# Mutating a minibinder against phosphohistidine phosphatase SixA

The target is phosphohistidine phosphatase SixA from Peptoclostridium.

Target sequence: MKIILVRHAKAQERGSTEDDSKRNLVEKGYNQAEKAARQLKHIIEHCGNTYIWSSPLARAWQTALVLEEELSIRYVQQMDFIAEGTAQDLIRNIKAVGSTDCLIIVGHEPYLGEWVSEITGESVEFKKCQIAVLEFKEGSYLKGSFKLLERE

Starting binder sequence: QLSELEEAREARKFYYKFMRLLAIVQDKSGKDKKALKKARKKLYKVFKKNYKIAKKYFGNNVEEFFDYLKRYVDSGDLADLDAIIELFRQQ

Computed backbone of the complex, before any changes:
């Protein structure tokens, strides 16, 4: 199983909207997400099914929809825990994902960094549209290989 | 329920196309008049072509949104763009 963590792309400035949850991607953000999709193409090449889960926040959802289009993925949904959930929430939810499948999660800092730290012990801070791959062998969610990709 | 899954996919595709064009319009405002005019027309065309799906998205607000969008295409006025954005945020 591969769990692929992606930080949402560049969005409108904080304070530019009354409701922060509705800040939209800017044009540069769409370009970032397209670059991330090209990197992901090689990562998901040998997966069984590939799923996209996204935070319900507009900037994450819009990033996820770029990935859906560019990668021709059919399984896309919002999951509330991705917005502010814990590594324990992540572990509970990914139990339903098949051992040969890939799951792309579009989320936010600092929660993505916290999940990686809790699962792997690695200290990371995701840049926008940066990708980390967690690869679990034999169904172990507490110990897996970790790789942070440089952005294109 | 296959038809519901297909409708959801078409709604996501409409939302993606529309929001990408909206981002272009916002980025190019005050910068590139030719590109901006073309993007405004395309934004209207995407909405009009997908009006049935747009109605599911905006519900009771869809007619008001379409009217502001028509005004924005003609005027290029930032006040009309702001009205479109505000109605979108209410969703």
């Amino acid at each position: 199983m591969k769990i692929i963590l992606v930080r949402h792309a560049k969005a409108q400035e904080r304070g530019s909207t009354e409701d922060d949850s509705k800040r939209n991607l800017v044009e540069k953000g769409y370009n970032q997400a397209e670059k991330a999709a090209r990197q992901l193409k090689h990562i998901i090449e040998h997966c069984g099914n590939t799923y996209i889960w996204s935070s319900p926040l507009a900037r994450a959802w819009q990033t996820a929809l770029v990935l859906e289009e560019e990668l021709s993925i059919r399984y896309v949904q919002q999951m509330d825990f991705i917005a502010e959930g814990t590594a324990q929430d992540l572990i509970r939810n990914i139990k339903a994902v098949g051992s040969t499948d890939c799951l792309i999660i579009v989320g936010h800092e600092p929660y993505l960094g916290e999940w990686v730290s809790e699962i792997t012990g690695e200290s990371v801070e995701f840049k926008k549209c940066q990708i980390a791959v967690l690869e679990f062998k034999e169904g172990s969610y507490l110990k897996g290989s970790f790789k942070l990709l440089e952005r294109e | 329920q296959l038809s519901e899954l297909e409708e959801a996919r078409e709604a996501r595709k409409f939302y993606y196309k529309f929001m990408r064009l909206l981002a272009i319009v916002q980025d190019k405002s005050g910068k590139d008049k030719k590109a901006l005019k073309k993007a405004r027309k395309k934004l209207y065309k995407v909405f009009k072509k997908n009006y049935k799906i747009a109605k599911k998205y905006f519900g009771n607000n869809v007619e008001e949104f379409f009217d502001y969008l028509k005004r924005y295409v003609d005027s290029g006025d930032l006040a009309d763009l702001d009205a479109i954005i505000e109605l979108f945020r209410q969703q």

Every structure and outcome here is a computed prediction, and no binding has been measured.

## Step 1: Arg12Leu, Arg20Gln and Gln91Tyr

Each step is compared with the reference, the best design so far, initially the starting binder. On binder helix 1, Arg12 lies against target Trp61 and Leu65 and forms a salt bridge with Glu68, while Arg20 touches target Tyr30 and pairs with Glu34. The binder's terminal Gln91 has no lasting contact.

With leucine, glutamine and tyrosine in their places, predicted binding is far weaker. No reliable pose emerges. Losing both salt bridges is a plausible cause, though the mutations are not separated.

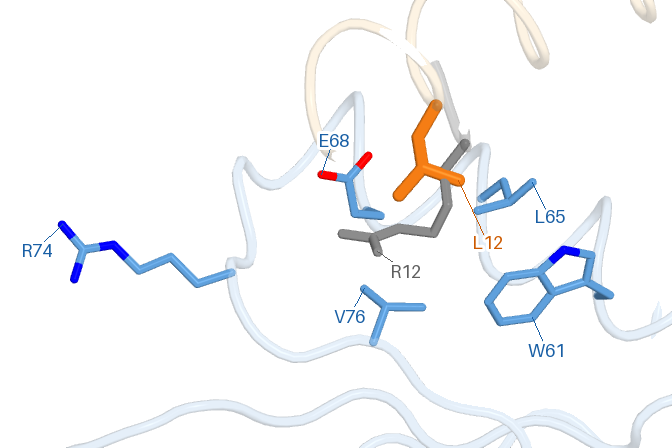
Arg12Leu, with the old side chain gray, the new one orange and target residues, including Trp61, Leu65 and Glu68, blue. Dashes in these pictures mark polar contacts in a single prediction; the discussion ignores those that don't recur across predictions.

## Step 2: Arg20Met

Binder Arg20, the partner of target Tyr30 and Glu34, now changes alone, to uncharged methionine. The design ranks far worse. The binder sits differently, with Met20 against target Leu25, Tyr30, Gln62 and Val66, suggesting that the salt bridge helps set the original orientation.

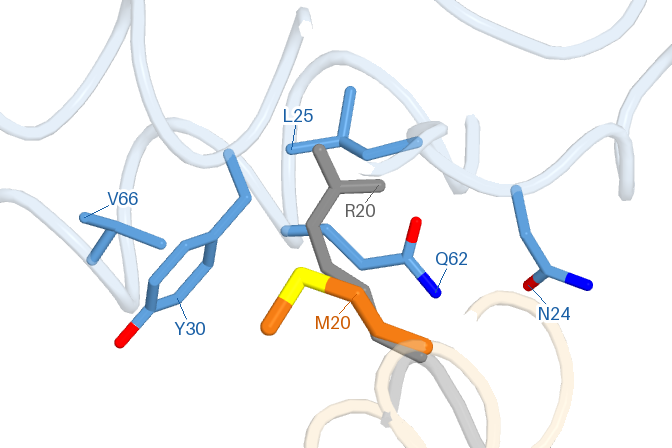
Arg20Met near target Leu25, Tyr30, Gln62 and Val66, with the old binder laid onto the new pose.

## Step 3: Tyr15Glu

Tyr15, on binder helix 1, touches target Gln62 and Leu65 and hydrogen-bonds to the former. Glutamate here leaves predicted binding about the same, and the reference stays. Glu15 keeps only the Leu65 contact, so the ring and its hydrogen bond appear dispensable in this design.

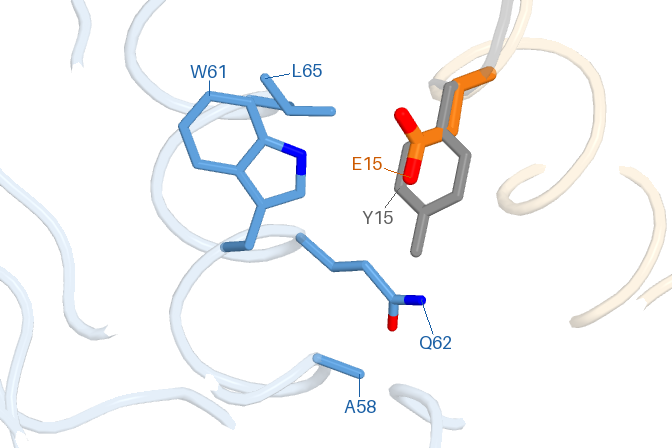
Tyr15Glu beside target Trp61, Gln62 and Leu65.

## Step 4: Tyr16Met, Met19Thr and Arg20Asn

Along binder helix 1, Tyr16 rests on target Tyr30, Leu65, Val66 and Glu69, Met19 meets target Asn24, and Arg20 pairs with target Glu34. Replacing all three makes predicted binding much weaker.

The binder moves to another surface, where Met16 touches target Asn49, Tyr51 and Tyr75, Thr19 touches Tyr51 and Ala96, and Asn20 hydrogen-bonds to Trp53. Probably too little remains to hold it at the original site.

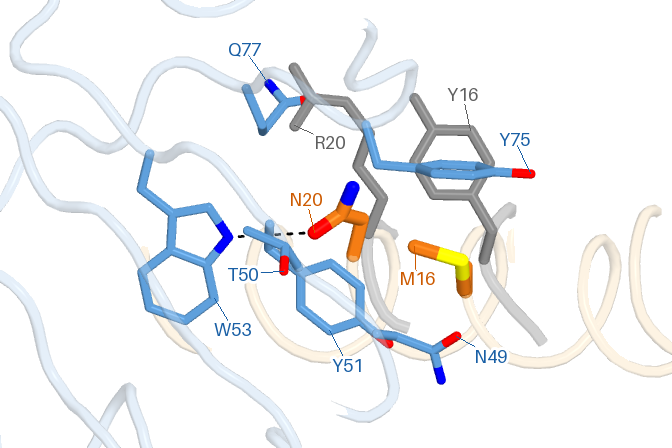
Tyr16Met and Arg20Asn near target Asn49, Tyr51, Trp53 and Tyr75, with the old binder laid onto the new pose.

## Step 5: Arg9Met, Tyr16Asn and Asp27Trp

On the same binder helix, Arg9 grazes target Glu68, Tyr16 covers the patch around target Leu65, and Asp27 lies against the like-charged target Glu27. This combination ranks far worse and cannot be placed with confidence. Any relief of charge repulsion may be outweighed by the lost tyrosine ring or the bulky tryptophan.

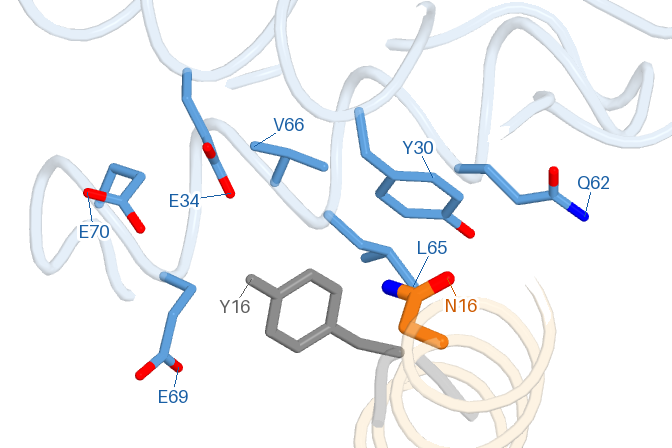
Tyr16Asn near target Tyr30, Leu65, Val66 and Glu69, with the variant laid onto the earlier pose.

## Step 6: Tyr15Glu, Leu43Tyr and Arg89Asp

Binder Tyr15 contacts target Gln62 and Leu65, while Leu43 on helix 2 has no stable target partner. Arg89, on helix 4, touches target Thr17 and makes a backbone hydrogen bond with Lys22. Predicted binding is far weaker after these mutations.

None of the new residues holds a target contact, and binder Met19 loses target Asn24. Since Tyr15Glu alone is tolerated, the other mutations or the combination are probably responsible.

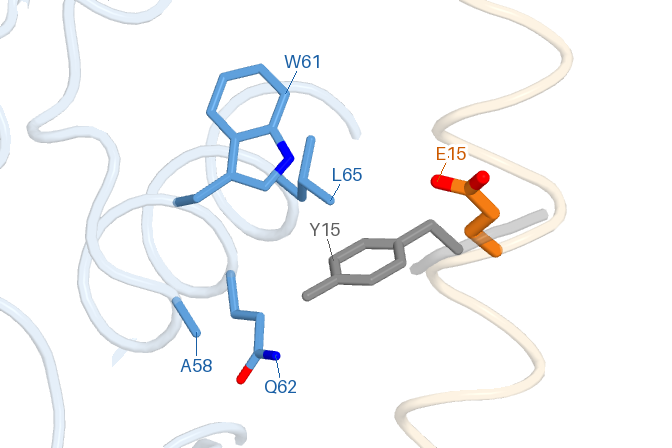
Tyr15Glu with target Ala58, Trp61, Gln62 and Leu65.

## Step 7: Arg20Ile

Branched, nonpolar isoleucine replaces binder Arg20 beside target Tyr30 and Glu34. The variant ranks far worse, with no dependable pose. As with methionine, hydrophobic bulk seems a poor substitute for a long, positive side chain that reaches Glu34.

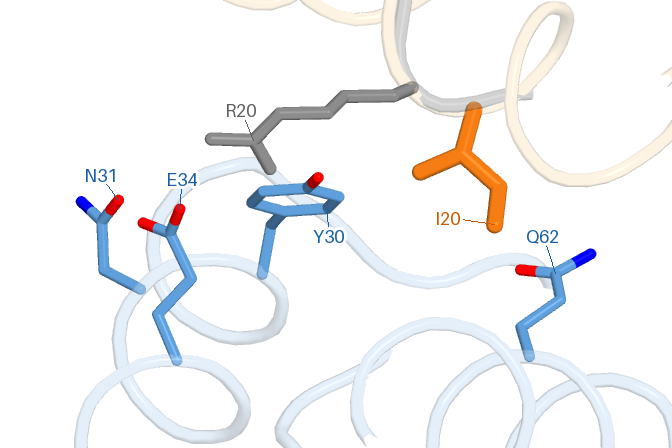
Arg20Ile beside target Tyr30, Asn31 and Glu34.

## Step 8: Tyr16Lys

Binder Tyr16, lying across target Tyr30, Leu65, Val66 and Glu69, becomes lysine. Predicted binding is weaker. Lys16 keeps Leu65 and Val66 and forms a salt bridge with Glu69, but loses Tyr30; binder Arg12 gains target Val76. The new charge pair apparently does not make up for the ring.

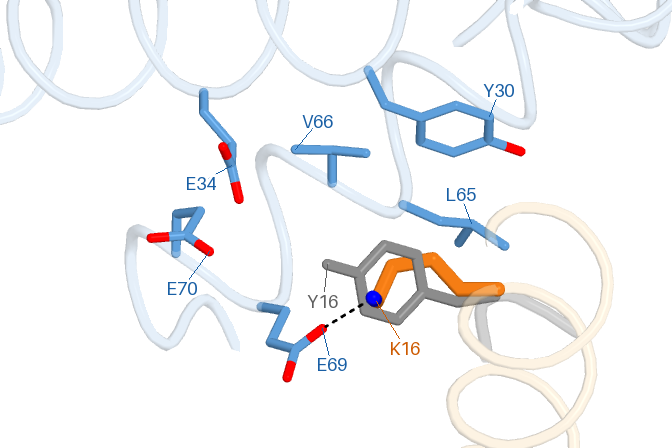
Tyr16Lys among target Tyr30, Leu65, Val66 and Glu69.

## Step 9: Arg12Leu, Tyr15Trp and Tyr16Met

Binder Arg12, Tyr15 and Tyr16 all touch target Leu65, and Arg12 also pairs with target Glu68. With this more hydrophobic set, the design ranks far worse. Its placement is uncertain, perhaps because the salt bridge disappears just as the surface facing Leu65 changes shape.

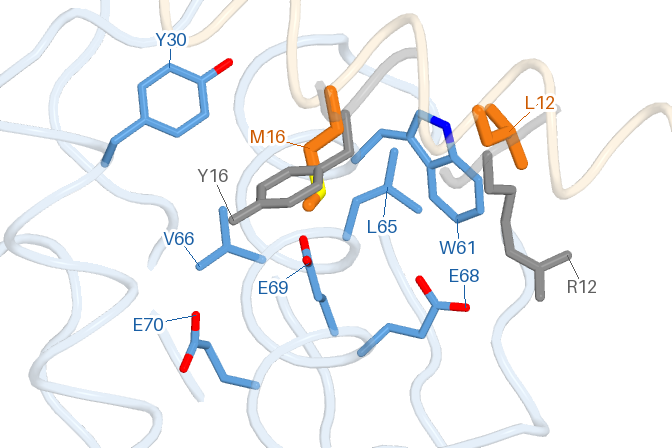
Tyr16Met and Arg12Leu near target Tyr30, Trp61, Leu65 and Glu68.

## Step 10: Ala23Leu

Ala23, on binder helix 1, tucks its methyl group against target Val26 and Tyr30. Enlarging it to leucine gives much weaker predicted binding and no trustworthy pose. The helix likely approaches too closely here to accommodate the larger side chain.

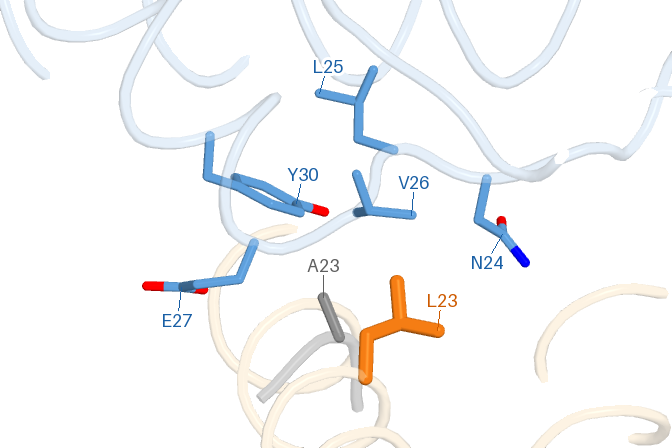
Ala23Leu beside target Val26, Glu27 and Tyr30.

## Step 11: Tyr16Arg

Arginine takes the place of binder Tyr16 over target Tyr30, Leu65, Val66 and Glu69. The ranking is essentially unchanged, and the reference keeps tyrosine.

Arg16 retains Leu65 and forms a salt bridge with Glu69, giving up Tyr30 and Val66. Lysine makes that bridge too, so the contacts do not explain the difference. Arginine's flat guanidinium group may stand in better for a ring.

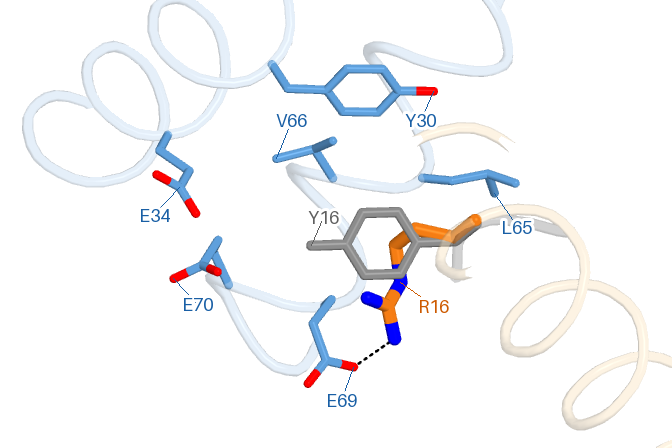
Tyr16Arg among target Tyr30, Leu65, Val66 and Glu69.

## Step 12: Arg89Asn

On binder helix 4, Arg89 touches target Thr17 and shares a backbone hydrogen bond with Lys22. With the shorter, neutral asparagine, predicted binding is stronger, and this design becomes the reference.

Asn89 keeps the hydrogen bond and leaves Thr17. Removing a positive charge near target Lys22 may help, although the aspartate in step 6 also removes it and fares badly alongside other mutations.

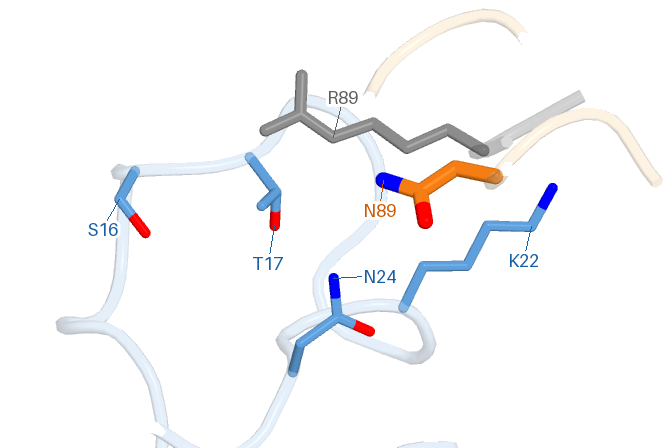
Arg89Asn near target Thr17, Lys22 and Asn24.

## Step 13: Arg12Trp, Met19Gln and Ala23Lys

In the new reference, binder Arg12 pairs with target Glu68, Met19 touches target Asn24, and Ala23 fits against target Val26 and Tyr30. The triple mutant ranks far worse and has no convincing pose. Either the lost salt bridge or crowding at position 23 could account for this, and the effect of Gln19 is unknown.

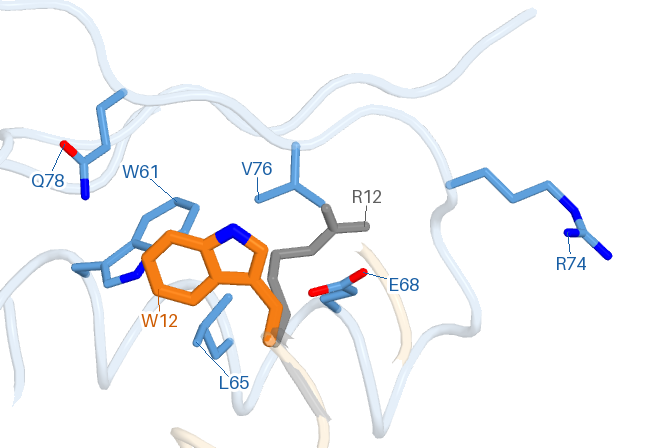
Arg12Trp near target Trp61, Leu65 and Glu68, with the variant laid onto the earlier pose.

## Step 14: Leu5Glu, Lys38Glu and Gly76Ala

Binder Leu5, Lys38 and Gly76 sit on helices 1, 2 and 4, none in consistent contact with the target. Mutated together, they give a design that ranks better, so all three join Asn89 in the reference.

Glu5 only brushes target Arg74, and Glu38 and Ala76 make no lasting contact. Elsewhere, binder Tyr15 gains target Trp61 and binder Tyr68 hydrogen-bonds to target Asn24, while Asn89 loses its bond to Lys22. Alanine may steady helix 4, or the added negative charge may adjust the fit, but no single mutation can be credited.

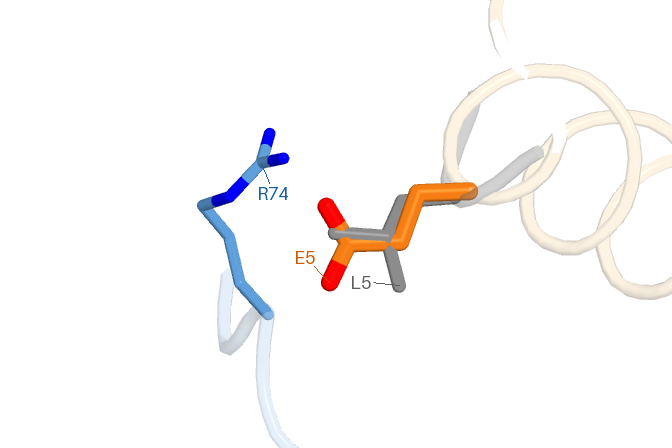
Leu5Glu near target Arg74.

## Step 15: Tyr15Glu, Tyr72Ile and Ser75Val

Binder Tyr15 now touches target Trp61 as well as Gln62 and Leu65. Tyr72 on helix 3 and Ser75 on helix 4 lack stable target partners. Predicted binding comes out weaker, and the mutations are dropped.

Glu15 keeps only Leu65. Binder Tyr16 trades target Leu65 for a hydrogen bond to Glu34, and Tyr68 loses target Asn24, although binder Arg12 and Lys13 gain target Val76 and Glu69, respectively. Tyr15 may matter more in this reference, or the other mutations may shift the binder's helices.

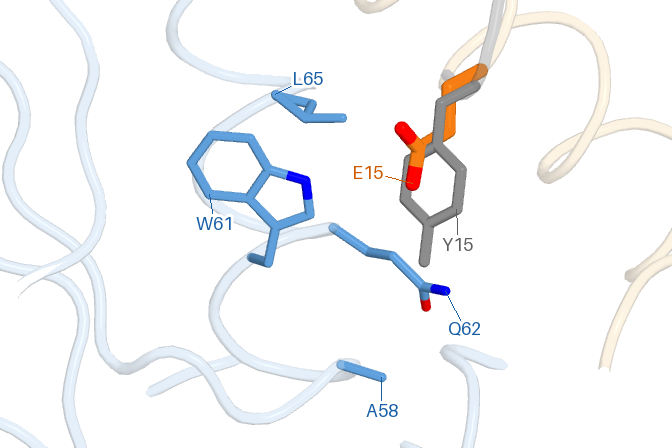
Tyr15Glu near target Trp61, Gln62 and Leu65.

## The final design: Leu5Glu, Lys38Glu, Gly76Ala and Arg89Asn

The design from step 14 is the best overall. It ranks better than the start and has a confidently predicted interface.

Final sequence: QLSEEEEAREARKFYYKFMRLLAIVQDKSGKDKKALKEARKKLYKVFKKNYKIAKKYFGNNVEEFFDYLKRYVDSADLADLDAIIELFNQQ

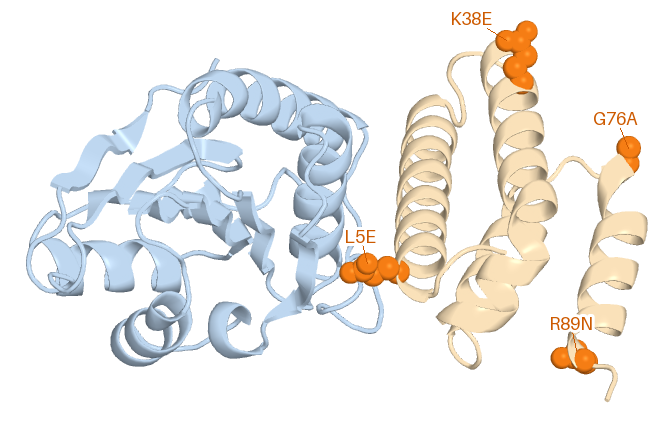
The final complex, with the target pale blue, the binder pale orange and the side chains that differ from the start as orange spheres.

## What SixA wants from a binder

The predictions favor an interface carried by binder helix 1, with two arginines paired to target glutamates: Arg12 with Glu68 and Arg20 with Glu34. The evidence is firmest for Arg20, which also hydrogen-bonds to target Asn31 in the final design; Arg12 changes only in combinations.

Binder position 16 favors tyrosine over the target's Tyr30, Leu65 and Val66 patch, and tolerates arginine better than lysine. Position 23 appears to need a small side chain such as alanine. Tyr15 is replaceable in the starting design but may matter more later, and Met19 is never tested alone. From helix 3, binder Glu64 adds a salt bridge to target Lys22, and Tyr68 a hydrogen bond to target Asn24.

The predicted gains come from outside this core, through asparagine at position 89 and the combined mutations at 5, 38 and 76. The predictions argue against nonpolar replacements for Arg20, bulk at position 23, and changing several helix 1 contacts at once.